# Replacements in a minibinder against a Lysobacter LprI-like protein

Target sequence: MKLEPIWLLGLLLIAGRASAETAQAPTDQDVLRACAKEAHGSADPIGHNMRCLREARERIQRQLDDTYYRLNRNLPPAQREKLVASQVAWSRYYDAQTELTMARLQDMDSVTEYLRIRMMSFRLDELNAQNLITQLGSEGRK

Starting binder sequence: MTEEEKKAEKIYDEFYKELKAKADEVLEKKARGRPEDRPRIKQLAKEFGFLYLVKLAQVYDVTDNPKFPKRAFRLFLHYDLLDDKGDDNQ

Predicted complex (target, then binder):
Amino acid sequence: MKLEPIWLLGLLLIAGRASAETAQAPTDQDVLRACAKEAHGSADPIGHNMRCLREARERIQRQLDDTYYRLNRNLPPAQREKLVASQVAWSRYYDAQTELTMARLQDMDSVTEYLRIRMMSFRLDELNAQNLITQLGSEGRK
Amino acid sequence: MTEEEKKAEKIYDEFYKELKAKADEVLEKKARGRPEDRPRIKQLAKEFGFLYLVKLAQVYDVTDNPKFPKRAFRLFLHYDLLDDKGDDNQ
């Protein structure tokens, strides 16, 4: 098996996220279970599962965009610049990793969509952690 | 072994047998290289991906132990569906 460094990070995110958040159900695991359950009862399970995952990815994309926007608006200008740089770097990583995954998995479109959902879910957790830092700072200044 | 781990092992055994059968057919057809097999190879790849996700979802239902998702993913990569020998110059 040939394992690129970026794929190793992807494998660690899958396993590490589950280990680090045993008290919280990851969004990607919930999506996976829900889509598999819905597909089981359908006339075209493979097609249904793919549509379900695509729709879930679009929902998580909107959550990510909204969370980023709120964080961006609530930061002082100097910190906002660092957030922008962070998001640009993440977006470049996300695009490159998606292209690598598509090249490796080709006709396994549903696995590609699931792995994209995992990347977005992890990023959303990172941005939510930034909002928590802001909340802790506000409480301390009262 | 806990009851949850016994359930996960059973899911893993079913997972291995079904994925192996599909992977073996893909490899056999790729080795023969007949153009008329290309649509079947594509369909098997789609079935393989779907089955992987279904079994992974079942494992998540019975255990939080990350050992089983890692084993399932490694088996997936082990069958070389990702490794194209013609791409040595990646």
């Amino acid at each position: 098996m040939k394992l690129e460094p970026i794929w190793l990070l992807g494998l660690l995110l899958i396993a590490g996220r589950a280990s680090a958040e045993t008290a919280q159900a990851p969004t990607d695991q919930d999506v996976l279970r829900a889509c598999a359950k819905e597909a089981h009862g359908s006339a075209d399970p493979i097609g249904h599962n793919m549509r379900c995952l695509r729709e879930a990815r679009e929902r998580i994309q909107r959550q990510l965009d909204d969370t980023y926007y709120r964080l961006n608006r609530n930061l002082p200008p100097a910190q906002r610049e660092k957030l922008v740089a962070s998001q640009v770097a993440w977006s470049r990583y996300y695009d490159a990793q998606t292209e690598l995954t598509m090249a490796r998995l080709q006709d396994m479109d549903s696995v590609t969509e699931y792995l994209r959902i995992r990347m977005m879910s992890f990023r959303l957790d990172e941005l939510n952690a930034q909002n928590l830092i802001t909340q802790l700072g506000s409480e301390g200044r009262k | 072994m806990t009851e949850e781990e016994k359930k996960a092992e059973k899911i893993y055994d079913e997972f291995y047998k079904e994925l192996k059968a599909k992977a073996d057919e893909v490899l056999e057809k790729k080795a023969r290289g007949r153009p008329e097999d290309r649509p079947r190879i594509k369909q098997l790849a789609k079935e393989f991906g779907f089955l992987y996700l279904v079994k992974l979802a079942q494992v998540y239902d019975v255990t939080d132990n990350p050992k089983f998702p890692k084993r399932a993913f490694r088996l997936f990569l082990h069958y070389d569906l990702l490794d194209d020998k013609g791409d040595d110059n990646q």

The target was the lysozyme inhibitor LprI-like N-terminal domain-containing protein from an unclassified Lysobacter. Its site comprised helical surfaces around Leu32, Ile46 and Val111, together with a loop running from Leu105 to Met108. The 90-residue binder laid helix 2 across this site, while helix 3 met the target around Arg104, Leu105 and Met108. All structures, and every gain, loss or lack of change described here, were computed rather than measured.

## A57Y

The replacement A57Y had a strongly negative predicted effect. Binder Ala57, in helix 2, had rested against target Leu32 and Arg33, and with tyrosine there the binder could not be placed reliably. A space suited to a methyl group probably could not take an aromatic ring.

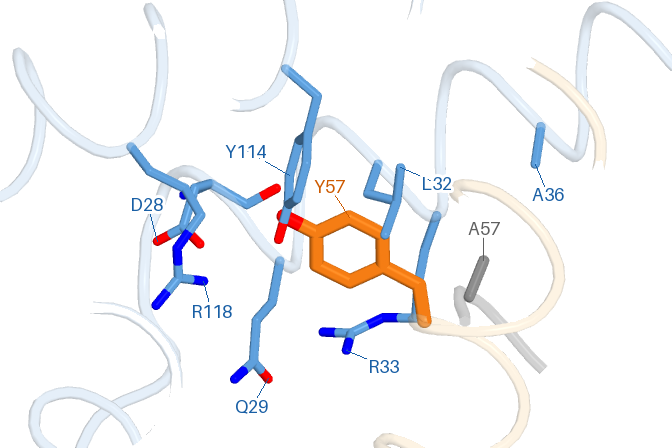
A57Y overlaid on the earlier pose near target Leu32, Arg33 and Ala36, with the old side chain gray, the new one orange and target residues blue. These views use one predicted model apiece and draw its polar contacts as dashes; the text counts only contacts that most of the models share.

## Y60Q and K70N

Predicted binding was weaker with Y60Q and K70N. Binder Tyr60 had contacted target Gln29 and Leu32, whereas glutamine kept only Gln29. Binder position 70, in helix 3, made no consistent contact in either form, so the loss of aromatic cover over the leucine was the likelier cause.

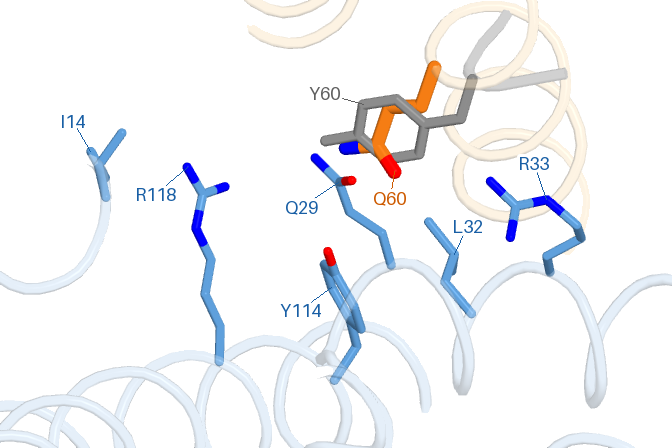
Y60Q beside target Gln29, Leu32 and Arg33.

## A45K and F73E

Together, A45K and F73E were predicted to boost binding, and both were carried forward. Binder Ala45 had only grazed target Asp107 and Met108. The longer lysine lay against both, formed a salt bridge with Asp107 and hydrogen-bonded to the backbone of target Gln106. In helix 3, binder Glu73 came just within reach of target Arg118, where phenylalanine had lacked a regular partner. Each replacement brought opposite charges together, so either could have contributed.

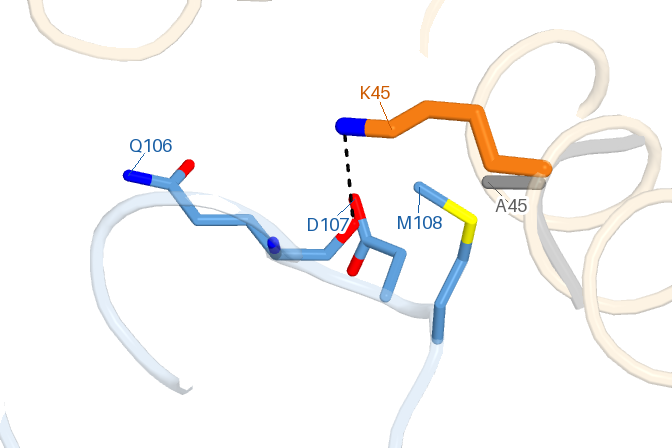
A45K with target Gln106, Asp107 and Met108.

## A57E

Predicted affinity fell sharply with A57E. The binder's alanine had fitted against target Leu32 and Arg33, but the glutamate design gave no dependable complex. Although an acid might seem a good partner for Arg33, its bulk and its charge beside a leucine probably outweighed any attraction.

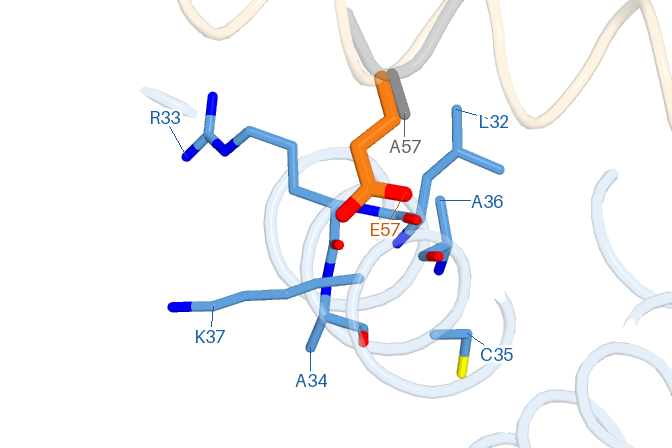
A57E overlaid on the earlier pose near target Leu32, Arg33 and Lys37.

## F48M

F48M was predicted to be tolerated, with no clear change, and was not kept. In binder helix 2, methionine settled against target Met108, which phenylalanine had only brushed. Elsewhere, binder Lys45 lost its salt bridge to target Asp107, and binder Phe76 lost contact with target Leu105. These changes may have offset one another.

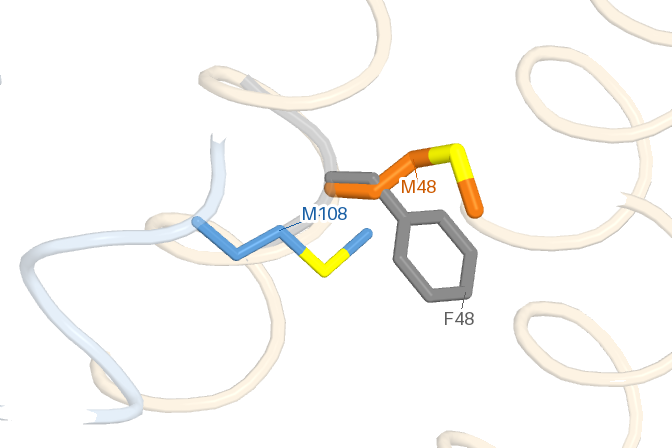
F48M next to target Met108.

## D80A

D80A was predicted to be advantageous and joined A45K and F73E in the best design so far. Binder Asp80, in helix 3, had skirted target Arg104, Leu105 and Met108, whereas alanine sat directly against Met108. A small nonpolar group plausibly suited this hydrophobic spot better than a carboxylate. The gain came even though binder Lys45 lost its hydrogen bond and salt bridge, and binder Glu47 eased away from target Ile46.

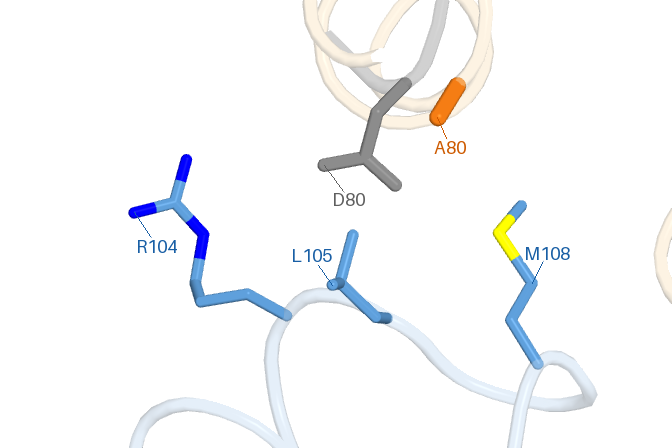
D80A with target Arg104, Leu105 and Met108.

## D84N

Predicted binding was much weaker with D84N. Binder Asp84, in helix 3, had made only marginal contact with target Arg104, yet the asparagine design had no reliable placement. So faint a contact did not explain the size of the drop.

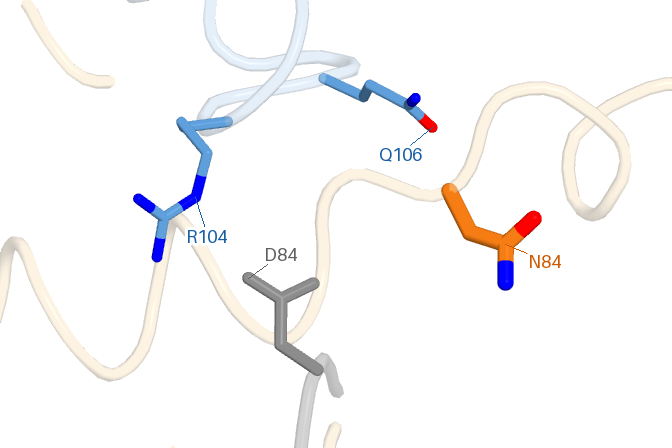
D84N overlaid on the earlier pose near target Arg104 and Gln106.

## A57Y and A80F

The pair A57Y and A80F was predicted to be severely damaging. Binder Tyr57 kept target Leu32, exchanged Arg33 for Ala36 and Lys37, and hydrogen-bonded to His40. Binder Phe80 spread beyond target Met108 to Arg104 and Leu105. Meanwhile, binder Phe50 gained target Ala39, and binder Asp61 no longer lay against target Arg33. The added contacts probably reflected an interface pushed out of position by bulk, consistent with the result for A57Y alone.

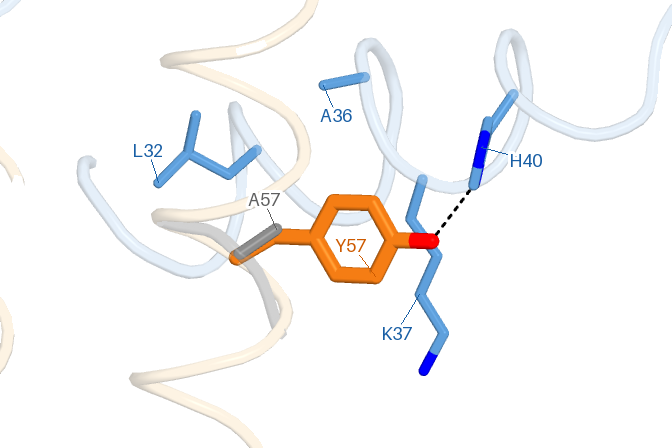
A57Y with target Leu32, Ala36, Lys37 and His40, the old binder overlaid on the new pose.

## F50G and A57S

F50G with A57S was predicted to diminish binding greatly. Binder Ser57 preserved the alanine's contacts with target Leu32 and Arg33. Binder Phe50, however, had nestled against target Pro45, Ile46 and Asn49, and glycine only skimmed Ile46 and Ser110. Removing the ring was the likelier cause, and glycine may also have loosened helix 2, although neither replacement was tested alone.

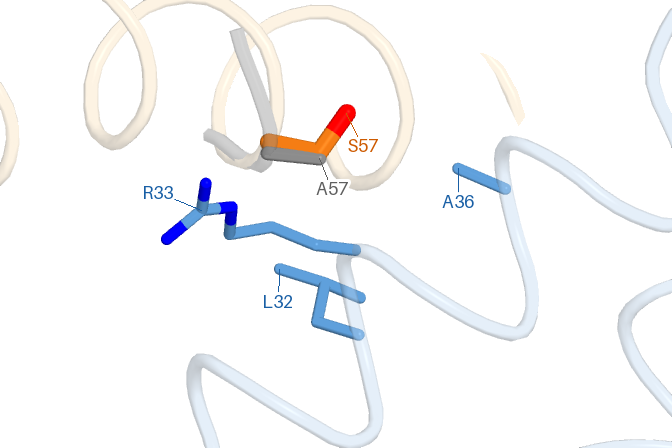
A57S beside target Leu32, Arg33 and Ala36.

## F50I

The predicted effect of F50I was negative. The binder's isoleucine retained target Ile46 and Asn49 and added Ser110, but missed Pro45. Binder Tyr52 and Leu53 both lost target Val111, although binder Glu47 regained target Ile46. Hydrophobicity alone seemed insufficient here, since the shorter, branched side chain lacked the reach of a flat ring.

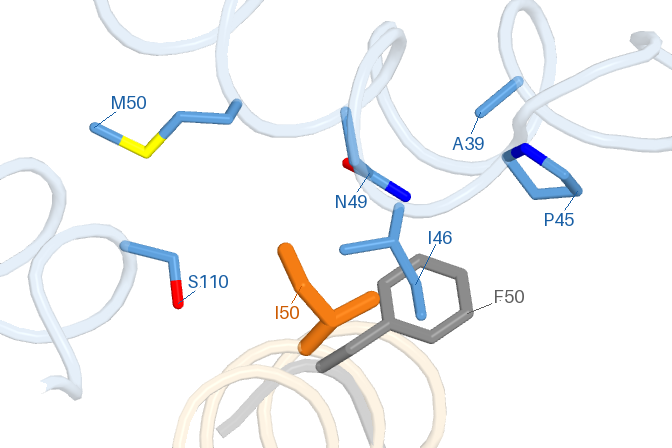
F50I among target Pro45, Ile46, Asn49 and Ser110.

## K45N and Y60Q

With K45N and Y60Q, predicted affinity fell. Binder Asn45 contacted target Asp107 and Met108, as lysine had. Binder Gln60 kept target Gln29 but gave up the tyrosine's contacts with Leu32 and Arg33. Both designs containing Gln60 thus fared worse, which suggested that the ring mattered, without isolating its effect.

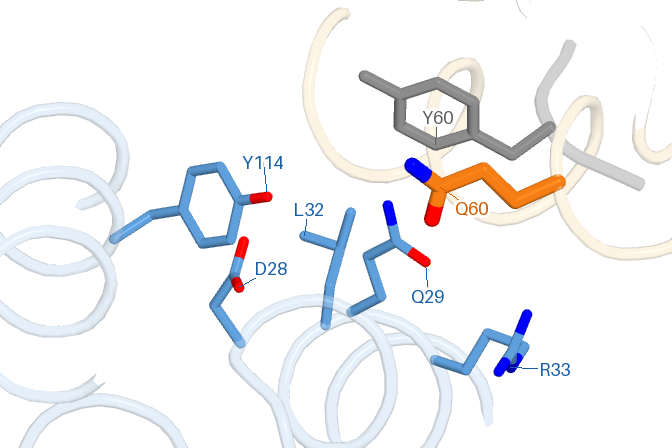
Y60Q near target Gln29, Leu32, Arg33 and Tyr114.

## Y52T and A80V

Y52T and A80V together were predicted to be damaging. Binder Tyr52 had leaned on target Val111, while the shorter threonine had no lasting contact. Binder Val80 kept target Met108 and added Leu105. The cost could have come from uncovering Val111, from valine's greater bulk and poorer fit to a helix, or from both.

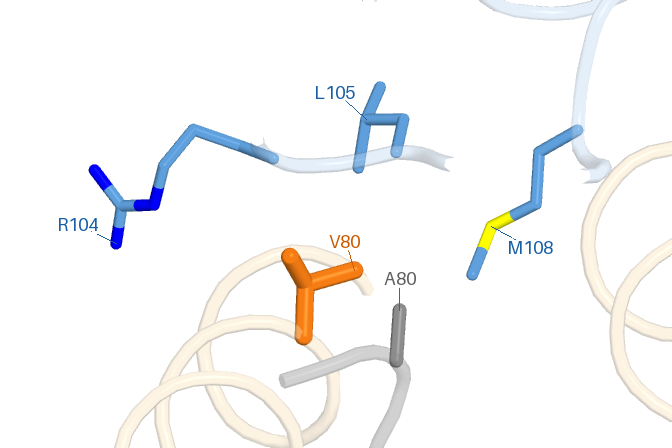
A80V beside target Arg104, Leu105 and Met108.

## F50R and A57D

With F50R and A57D, predicted affinity fell steeply, and the binder found no trustworthy position on the target. Binder Phe50 had covered target Pro45, Ile46 and Asn49, and binder Ala57 had fitted against target Leu32 and Arg33. Each replacement put a charge into a close, largely nonpolar contact, so either could have been responsible.

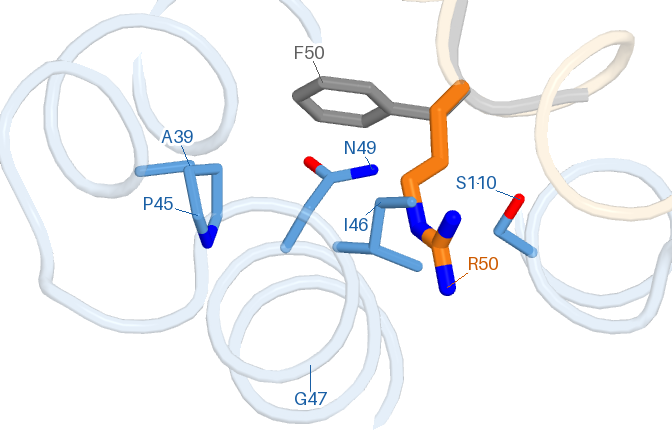
F50R overlaid on the earlier pose near target Pro45, Ile46 and Asn49.

## F48M on the Ala80 background

When F48M was made in the design carrying D80A, predicted affinity rose, and this became the best design so far. Both phenylalanine and methionine contacted target Met108, and binder Phe50 additionally reached target Ala39. The flexible methionine may have let helix 2 settle more closely. Since the same replacement had been neutral with binder Asp80, its value appeared to depend on the other side chains around target Met108.

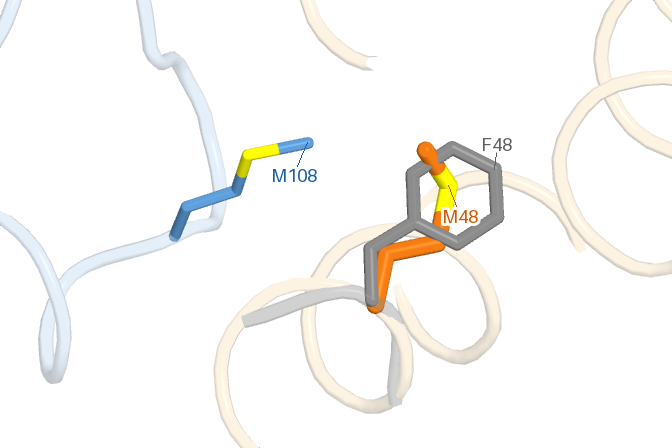
F48M beside target Met108.

## K46F and E47W

K46F and E47W, neighbors in helix 2, had a negative predicted effect. Binder Phe46 kept the backbone hydrogen bond to target Asp107 and lay against Asp107 and Asp109. Binder Trp47 covered target Ile46, which glutamate had only grazed, but binder Phe50 lost target Ala39 and binder Tyr60 lost target Arg33. A ring probably suited the two aspartates less well than lysine, and the added bulk may have shifted the helix.

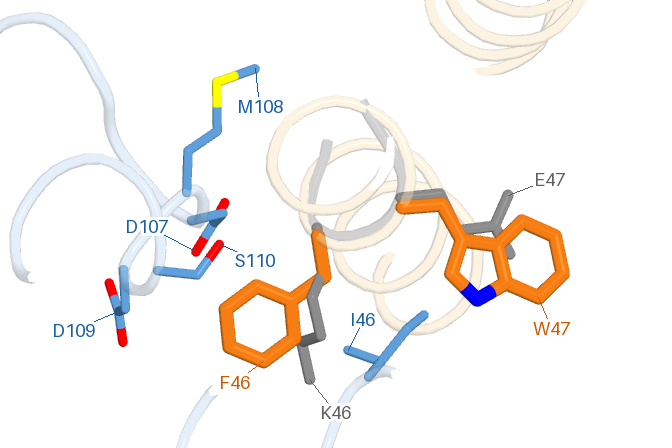
K46F and E47W near target Ile46, Asp107 and Asp109.

## E28K and Q43E

E28K and Q43E left predicted binding essentially unchanged and were not kept. Binder position 28, in helix 1, had no regular target partner in either form, and position 43 only brushed target Ile46 before and after. Although binder Tyr60 lost target Arg33, both replacements seemed too peripheral to matter much.

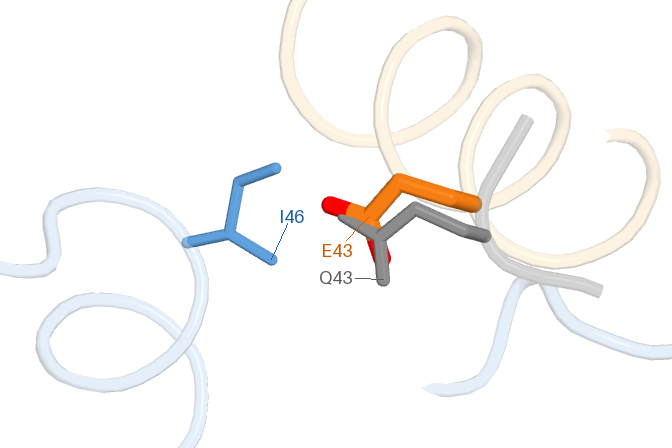
Q43E near target Ile46.

## D84Y

D84Y was predicted to be tolerated, without a clear gain, and was not carried forward. In the best design so far, binder Asp84 formed a salt bridge with target Arg104. Tyrosine lay against that arginine instead, perhaps exchanging one interaction for another of similar worth.

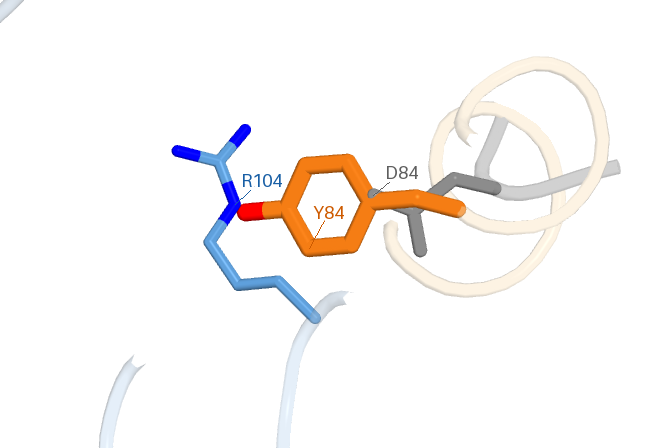
D84Y with target Arg104, the old binder overlaid on the new pose.

## D83V and D84N

D83V and D84N together made predicted binding stronger, and both were kept. In helix 3, binder Val83 just reached target Met108, where aspartate had made no lasting contact. Binder Asn84 traded the salt bridge with target Arg104 for contact with Gln106, and binder Lys45 regained its salt bridge to target Asp107. D84N alone had fared very poorly, so its effect seemed to depend on binder Val83, Met48 or both.

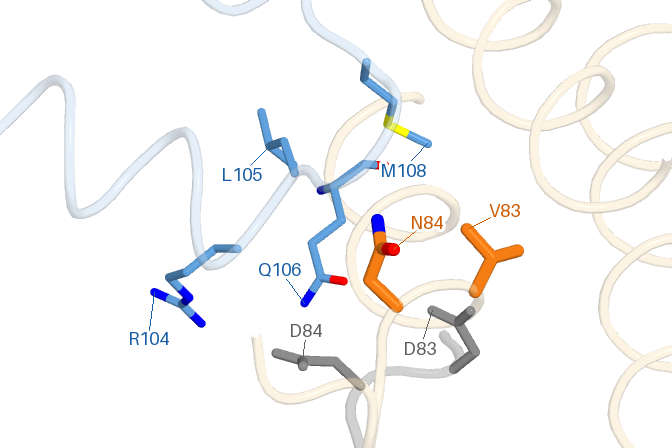
D83V and D84N near target Arg104, Gln106 and Met108, the old binder overlaid on the new pose.

## The resulting design

The best design overall carried A45K, F48M, F73E, D80A, D83V and D84N. Its predicted binding was much stronger than that of the starting binder, and its interface was modelled with confidence.

Final binder sequence: MTEEEKKAEKIYDEFYKELKAKADEVLEKKARGRPEDRPRIKQLKKEMGFLYLVKLAQVYDVTDNPKFPKRAERLFLHYALLVNKGDDNQ

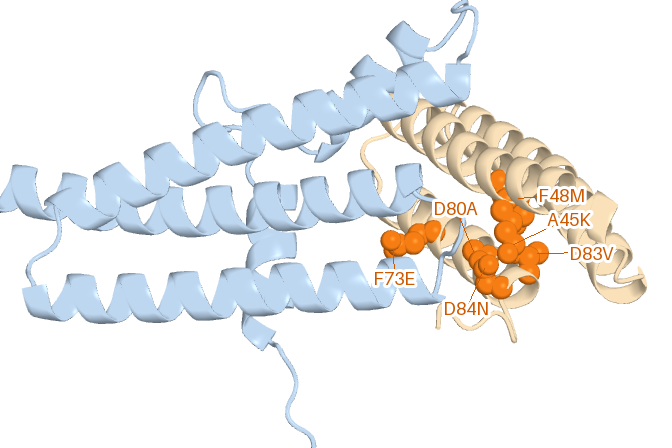
The whole final complex, with the target pale blue, the binder pale orange and side chains that differ from the start as orange spheres.

## What this target wants from a binder

The predictions favored a largely hydrophobic face on binder helix 2. An aromatic ring at position 50 suited target Pro45 and Ile46, and a small side chain at 57 suited target Leu32 and Arg33. Tyrosines at 52 and 60 appeared useful for covering target Val111 and Leu32, though neither was changed alone. Binder Leu53, Leu56 and Asp61 completed this face but were not varied.

Around target Met108, the predictions favored methionine at binder position 48 and alanine at 80. Binder Lys45 and Glu73, facing target Asp107 and Arg118, were favored as a pair, as were binder Val83 and Asn84. The predictions argued against bulk or acidic groups at 57, loss of the ring at 50, and large aromatics at 46 and 47 together. Designs with larger nonpolar residues at 80 also fared worse, although each carried a second replacement.